Biochemist: The target is a DUF211 domain-containing protein from Ignisphaera aggregans.

Target sequence: MGVTKLVLDVLKTIKGPTLIDMAQKIVELPGVEHVNIKVNEVDVETLTLTITIEGTDIDFEKVRKLIESMGAVIHSVDEVTATRE

Starting minibinder: DDEVREEVLSIMEQARFPEFEEAVEKMSPDEARELLEMFRELARRRGGRDALFSISVRRRSNDKDGSSETITFTASEEFREALERLIRRARA

Modelled complex:
Amino acid sequence: MGVTKLVLDVLKTIKGPTLIDMAQKIVELPGVEHVNIKVNEVDVETLTLTITIEGTDIDFEKVRKLIESMGAVIHSVDEVTATRE
Amino acid sequence: DDEVREEVLSIMEQARFPEFEEAVEKMSPDEARELLEMFRELARRRGGRDALFSISVRRRSNDKDGSSETITFTASEEFREALERLIRRARA
Repeated sequence: MGVTKLVLDVLKTIKGPTLIDMAQKIVELPGVEHVNIKVNEVDVETLTLTITIEGTDIDFEKVRKLIESMGAVIHSVDEVTATRE
Repeated sequence: DDEVREEVLSIMEQARFPEFEEAVEKMSPDEARELLEMFRELARRRGGRDALFSISVRRRSNDKDGSSETITFTASEEFREALERLIRRARA
């Protein structure tokens, strides 16, 4: 049993780790198998992102802490999927 | 202005487009500002539905050697066309 998909609306500063760095760090979290980061908007010093994270038994708290450590803020959790397995 | 050029470079580092990085280094501050406005306009026109670009990282299981990764980069046609126009203008 556990979370298998998260879709997050994220605001990230343009400076700091790149999106590739961010995705690679998130995919290394336990249970995470796939990370997609979409850039939806570019503003003065920020990017608006949709981050989709897929896997098994994903720990949202670890995902949130990691994302926030990289100069980003989660505006909303747009989708959560959990499965009994 | 060096600040505008740095902002464009920071955005394009997110996508890791080597061809674009060279063009940005050669462009004037006015050209960099124009490109930045084109990227913002593209995002506004699409209503935020279609990404300018996206990055996918997928971890492949490997029982003996640990995980390996596949990295995929996808850009919209309009974003790629804007980059190509920038490259052509910088070469002129």

All structures and effects on binding here are computed from models of the complex, not measured.

The first trial swaps the binder's phenylalanine 53 to proline, in its first strand. What happens?

Structural biologist: It is predicted to impair binding. Phe53 rests against the target's Leu19 and Val39 and forms a backbone hydrogen bond with Val39. With proline, no reliable complex emerges, probably because it lacks both the aromatic ring and the backbone NH used in strand pairing. The starting design remains the template, the best so far on which each trial builds.

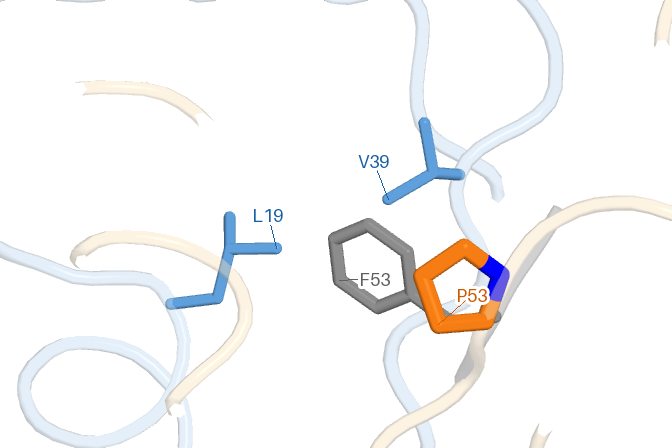
Phenylalanine 53 to proline beside the target's Leu19 and Val39, with the old side chain gray, the new one orange and target residues blue. Dashes in these pictures mark polar contacts in a single prediction; the text goes by what most predictions agree on, which may be fewer bonds.

Biochemist: What about glutamate 7 to methionine, in the binder's first helix?

Structural biologist: Predicted binding is essentially unchanged. Both side chains lie against the target's Val44, so a greasier partner alone seems to add little. The template stays.

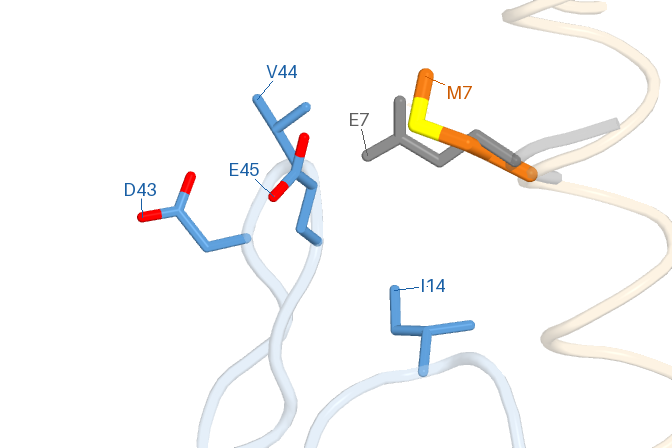
Glutamate 7 to methionine, with the target's Ile14, Asp43, Val44 and Glu45.

Biochemist: And arginine 58 to leucine, in the first strand?

Structural biologist: That makes no real difference to predicted binding, and Arg58 stays. Leucine touches the target's His34 just as arginine does, suggesting that this contact needs no positive charge.

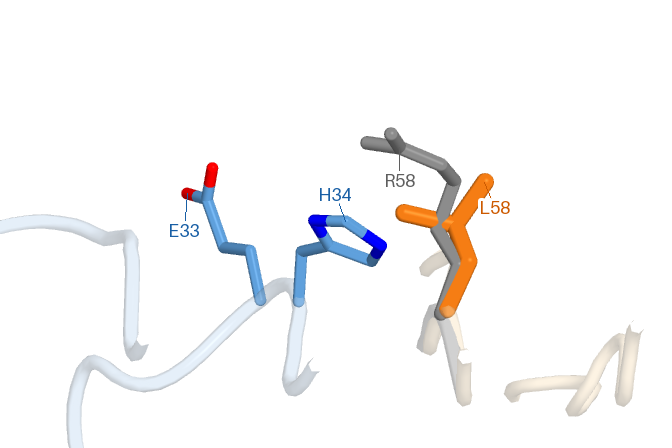
Arginine 58 to leucine, with the target's Glu33 and His34.

Biochemist: How does glutamate 7 to histidine fare?

Structural biologist: Binding is predicted to stay about level. Where glutamate leans on the target's Val44, histidine hydrogen-bonds to that residue's backbone and touches the target's Ile14. The new contacts bring no clear gain, so the swap is set aside.

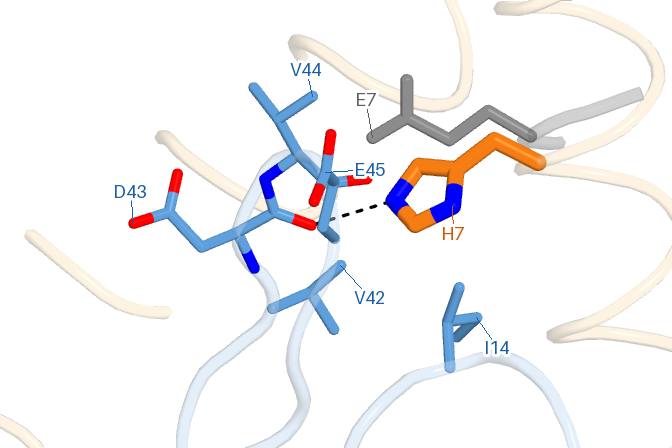
Glutamate 7 to histidine, with the target's Ile14 and residues Val42 to Glu45.

Biochemist: Further along that helix, what does glutamate 13 to asparagine do?

Structural biologist: It leaves predicted binding much as it is. Either residue only grazes the target's Thr18, so length and charge probably matter little here. The template keeps Glu13.

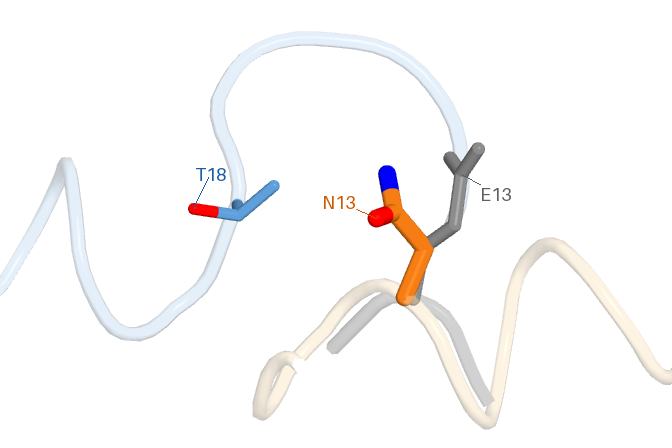
Glutamate 13 to asparagine, with the target's Thr18.

Biochemist: And glutamate 7 to asparagine?

Structural biologist: This is predicted to improve binding, and it becomes the template. Asparagine trades packing on the target's Val44 for a hydrogen bond to its backbone and contact with the target's Ile14. Histidine does likewise without benefit, so the compact amide may simply fit better.

Other contacts shift too. The binder's Ile11, Ala43 and Phe73 now meet the target's Leu47, Glu41 and Ile20, respectively. The binder's Gln14 loses its bond to the target's Ile14 backbone, and the binder's Arg16 leaves Ile20.

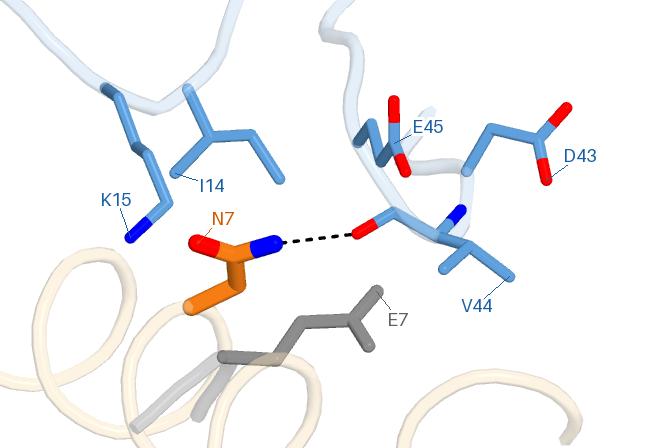
Glutamate 7 to asparagine, with the target's Ile14, Lys15 and Val44.

Biochemist: What comes of methionine 12 to leucine, also in the first helix?

Structural biologist: Predicted binding improves, and Leu12 joins the template. Neither residue has a lasting contact with the target, so the interface doesn't explain it. Leucine might steady the binder's own fold, but that is a guess.

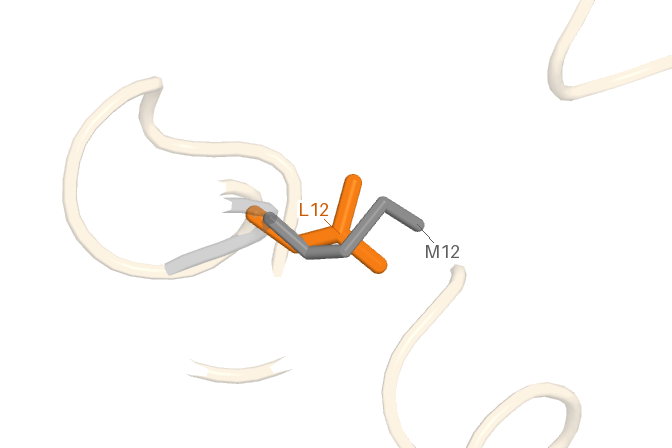
Methionine 12 to leucine, with no target residue near enough to draw.

Biochemist: The next trial combines glycine 48 to arginine and alanine 51 to glycine, in a loop, with isoleucine 55 to valine in the first strand. What is the result?

Structural biologist: Together they are predicted to improve binding, and all enter the template. Gly48 only skims the target's Asn40, whereas Arg48 lies against it, forms a salt bridge with the target's Asp78 and hydrogen-bonds through its backbone to the target's Lys38. Gly51 gives up alanine's packing on Lys38 and just brushes that stretch. Val55, like isoleucine, covers the target's Leu19 and Ile20 and pairs with its Ile37 backbone.

Elsewhere, the binder's Arg49 gains a backbone bond to Lys38, and its Arg40 reaches the target's Val42 as its Ile11 leaves that residue. The loop may sit better, but no single swap can take the credit.

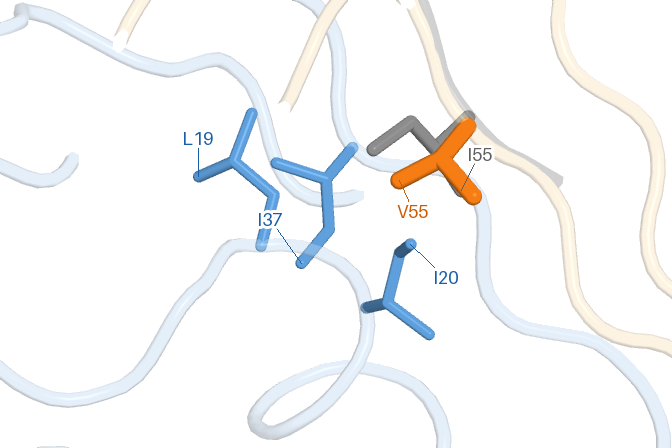
Isoleucine 55 to valine, with the target's Leu19, Ile20 and Ile37.

Biochemist: Staying on that strand, what about valine 57 to alanine?

Structural biologist: The swap is predicted to impair binding, so Val57 stays. Valine nestles against Ala23, Gln24 and Val27 on a target helix. Alanine keeps the backbone pairing with the target's Val35 but no longer reaches Gln24, and probably underfills the space. The binder's Arg59 also loses its salt bridge to the target's Glu28, and new hydrogen bonds to the target's backbone apparently fail to compensate.

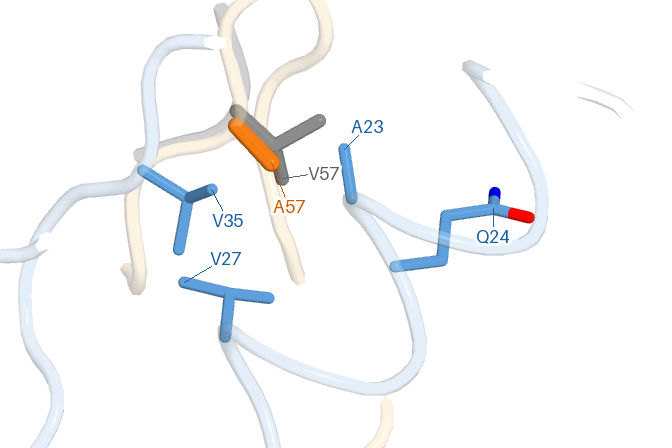
Valine 57 to alanine, with the target's Ala23, Gln24, Val27 and Val35.

Biochemist: In the second strand, how does phenylalanine 73 to methionine turn out?

Structural biologist: Predicted binding is impaired, and the template keeps Phe73. Both residues touch the target's Ile20, and the binder's Leu52 even gains packing on the target's Val39, so the contacts offer no clear reason. A rigid ring may cover Ile20 better than a flexible chain.

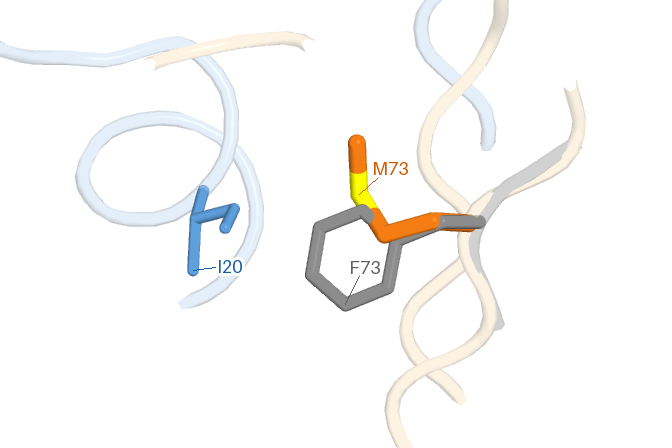
Phenylalanine 73 to methionine, with the target's Ile20.

Biochemist: What does arginine 48 to aspartate do in the loop?

Structural biologist: It has little effect on predicted binding, and Arg48 stays. Aspartate loses the salt bridge to the target's Asp78 and the packing on its Asn40, but retains the backbone bond to its Lys38. That suggests the salt bridge is dispensable, and the loop's backbone may matter more.

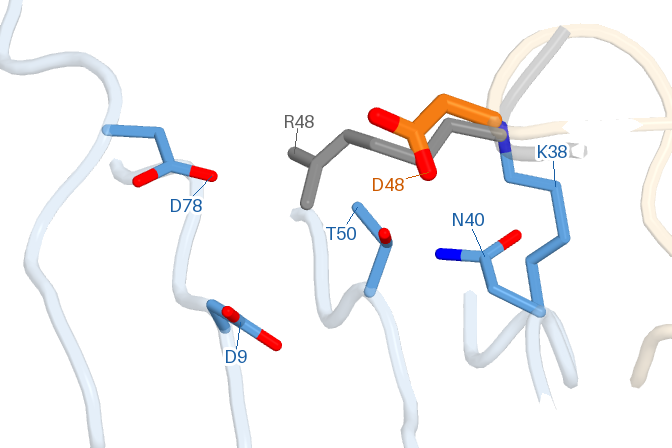
Arginine 48 to aspartate, with the target's Lys38, Asn40 and Asp78.

Biochemist: Back in the first helix, what about glutamine 14 to isoleucine?

Structural biologist: That is predicted to impair binding severely, so it is dropped. Glutamine lies against the target's Thr18 and hydrogen-bonds to its Leu19 backbone. Isoleucine can only pack on Leu19, likely leaving that backbone group without a partner. The binder's Phe39 also loses the target's Val42, and its Arg48 loses Asp78, hinting at a wider shift.

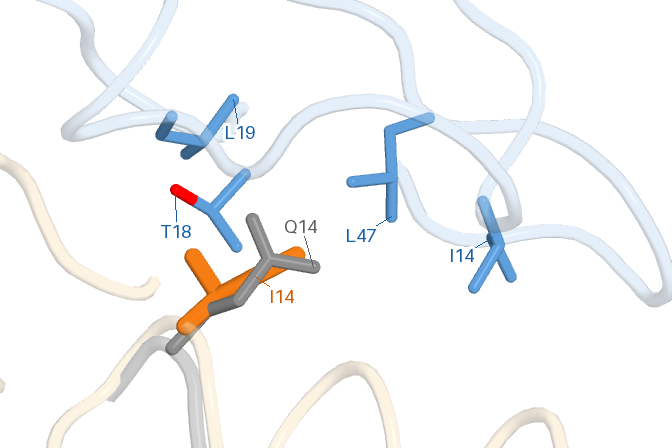
Glutamine 14 to isoleucine, with the target's Ile14, Thr18, Leu19 and Leu47.

Biochemist: And arginine 40 to leucine, in the third helix?

Structural biologist: A large loss of binding is predicted, and Arg40 stays. Both side chains touch the target's Val42 and Asp43, but only arginine forms a salt bridge with Asp43. Unlike the one at binder position 48, this charge pair appears important.

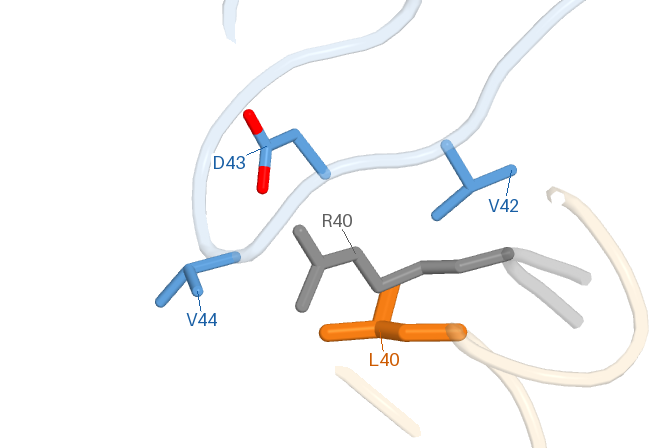
Arginine 40 to leucine, with the target's Val42, Asp43 and Val44.

Biochemist: What happens with arginine 48 to methionine, phenylalanine 53 to glutamate and phenylalanine 73 to leucine together?

Structural biologist: The set is predicted to impair binding greatly, and none is kept. No dependable binding arrangement is found, so new contacts can't be described. Glutamate would put a charge where Phe53 covers the target's Leu19 and Val39, which seems unfavorable. But Phe73's ring on the target's Ile20 and Arg48's side chain go too, so the cause isn't isolated.

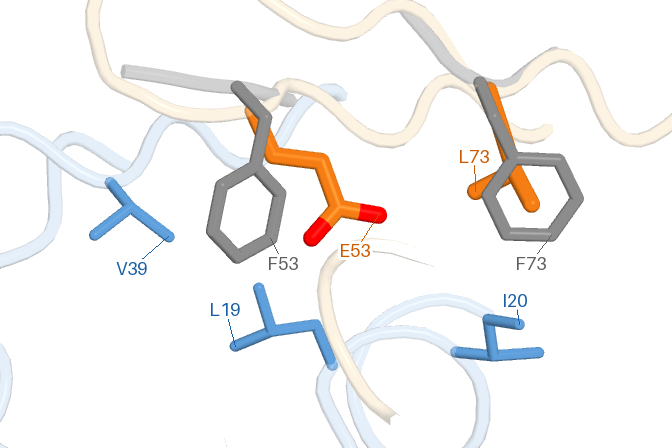
Phenylalanine 53 to glutamate and phenylalanine 73 to leucine, with the target's Leu19, Ile20 and Val39.

Biochemist: And phenylalanine 53 to aspartate by itself?

Structural biologist: Predicted binding is again badly impaired, with no trustworthy complex, and Phe53 stays. Aspartate has the backbone NH that proline lacks, so the likely problem is replacing a large nonpolar ring with a short, charged group beside the target's Leu19 and Val39. It is also a poor strand former.

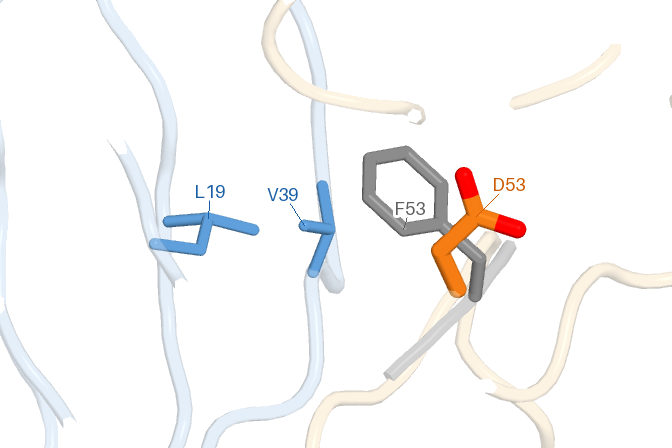
Phenylalanine 53 to aspartate, with the target's Leu19 and Val39.

Biochemist: How about combining asparagine 7 to leucine, valine 57 to tryptophan and glutamate 69 to tyrosine, across the first helix and both strands?

Structural biologist: They are predicted to impair binding sharply, leaving the binder's placement uncertain and the template unchanged. Leucine cannot make Asn7's side-chain bond to the target's Val44, and tryptophan may be too bulky beside the target's Ala23 and Val27. Tyrosine would ease Glu69's repulsion with the target's Glu28 but might sacrifice its hydrogen bond to the target's Gln24. Any of these swaps could be responsible.

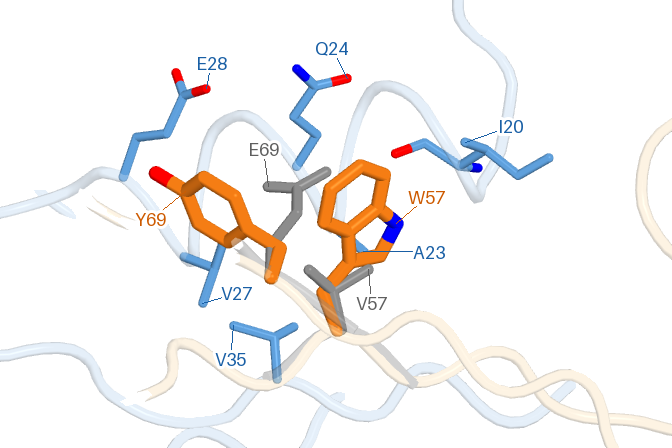
Valine 57 to tryptophan and glutamate 69 to tyrosine, with the target's Ala23, Gln24, Val27 and Glu28.

Biochemist: In the loop, what does aspartate 50 to asparagine do?

Structural biologist: Predicted binding hardly moves, so Asp50 stays. Both residues make only glancing contact with the target's Lys38, and the negative charge seems to contribute little.

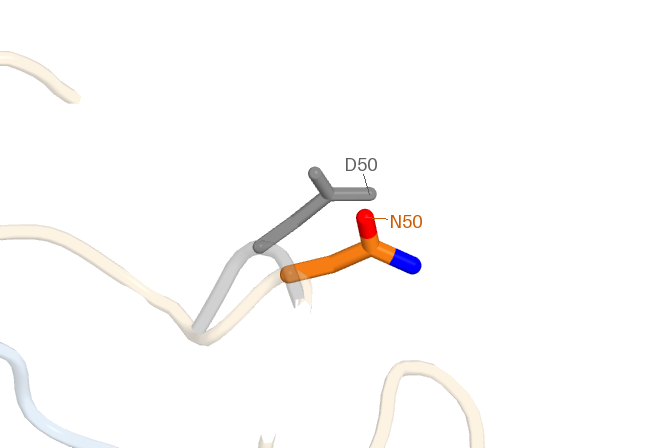
Aspartate 50 to asparagine, with no target residue near enough to draw.

Biochemist: What about asparagine 7 to isoleucine?

Structural biologist: It is predicted to impair binding, and Asn7 stays. Isoleucine rests on the target's Val44, giving up the hydrogen bond to its backbone and the contact with the target's Ile14. The binder's Gln14 gains contacts while its Phe39 loses the target's Val42. Given the histidine result, asparagine's advantage probably combines hydrogen bonding with small size.

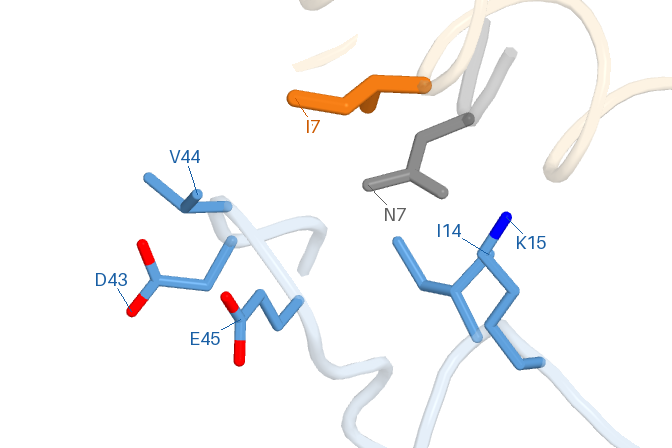
Asparagine 7 to isoleucine, with the target's Ile14, Lys15 and Val44.

Biochemist: And phenylalanine 39 to methionine, in the third helix?

Structural biologist: The swap is predicted to improve binding and joins the template. Both residues lie against the target's Val42, so the contacts don't explain the gain. The flexible chain may settle there more easily than the ring.

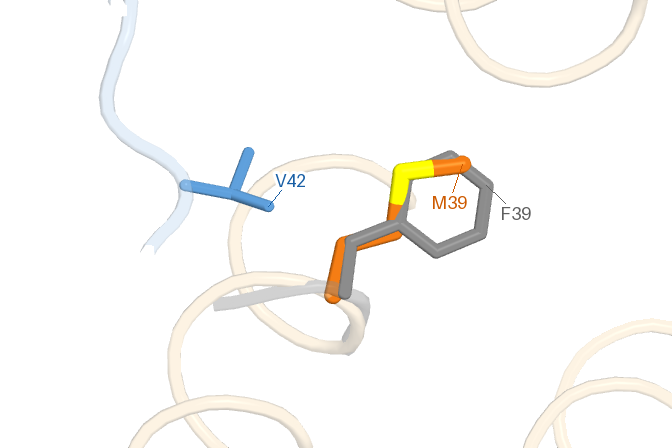
Phenylalanine 39 to methionine, with the target's Val42.

Biochemist: Which design is best overall?

Structural biologist: That last template, which carries Asn7, Leu12, Met39, Arg48, Gly51 and Val55. Its interface is confidently modelled, and it is predicted to bind far better than the starting design.

Final sequence: DDEVRENVLSILEQARFPEFEEAVEKMSPDEARELLEMMRELARRRGRRDGLFSVSVRRRSNDKDGSSETITFTASEEFREALERLIRRARA

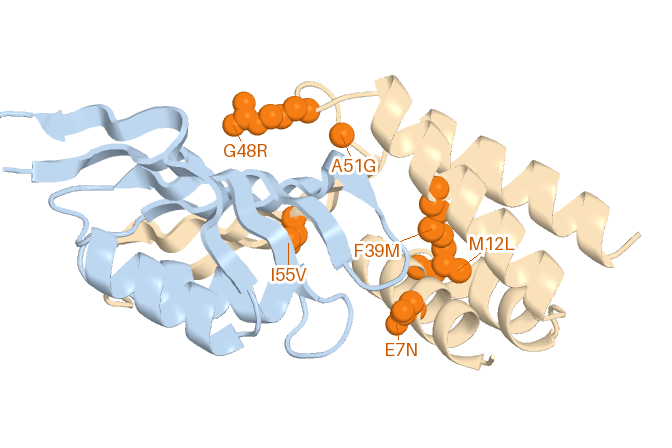
The final complex, with the target pale blue, the binder pale orange and side chains that differ from the start as orange spheres.

Biochemist: So what does this target want from a binder?

Structural biologist: The predictions favor a binder strand, Leu52 to Arg59, paired with the target's backbone from Val39 to Glu33. Nonpolar side chains cover the neighboring surface: Phe53 on the target's Leu19 and Val39, Val55 on Leu19 and Ile20, a medium-sized Val57 on Ala23 and Val27, and, from the second strand, an aromatic Phe73 on Ile20.

From the binder's helices, they favor amides that reach the target's backbone, Asn7 at Val44 and Gln14 at Leu19, along with a positive Arg40 opposite Asp43 and a flexible, nonpolar Met39 on Val42. Leucine is preferred at binder position 12 for unclear reasons, while positions 13, 48, 50 and 58 each tolerate a change of charge.

They argue against proline or an acidic residue at binder position 53, shrinking Val57, methionine in place of Phe73, and trading the polar groups of Asn7, Gln14 or Arg40 for purely hydrophobic side chains.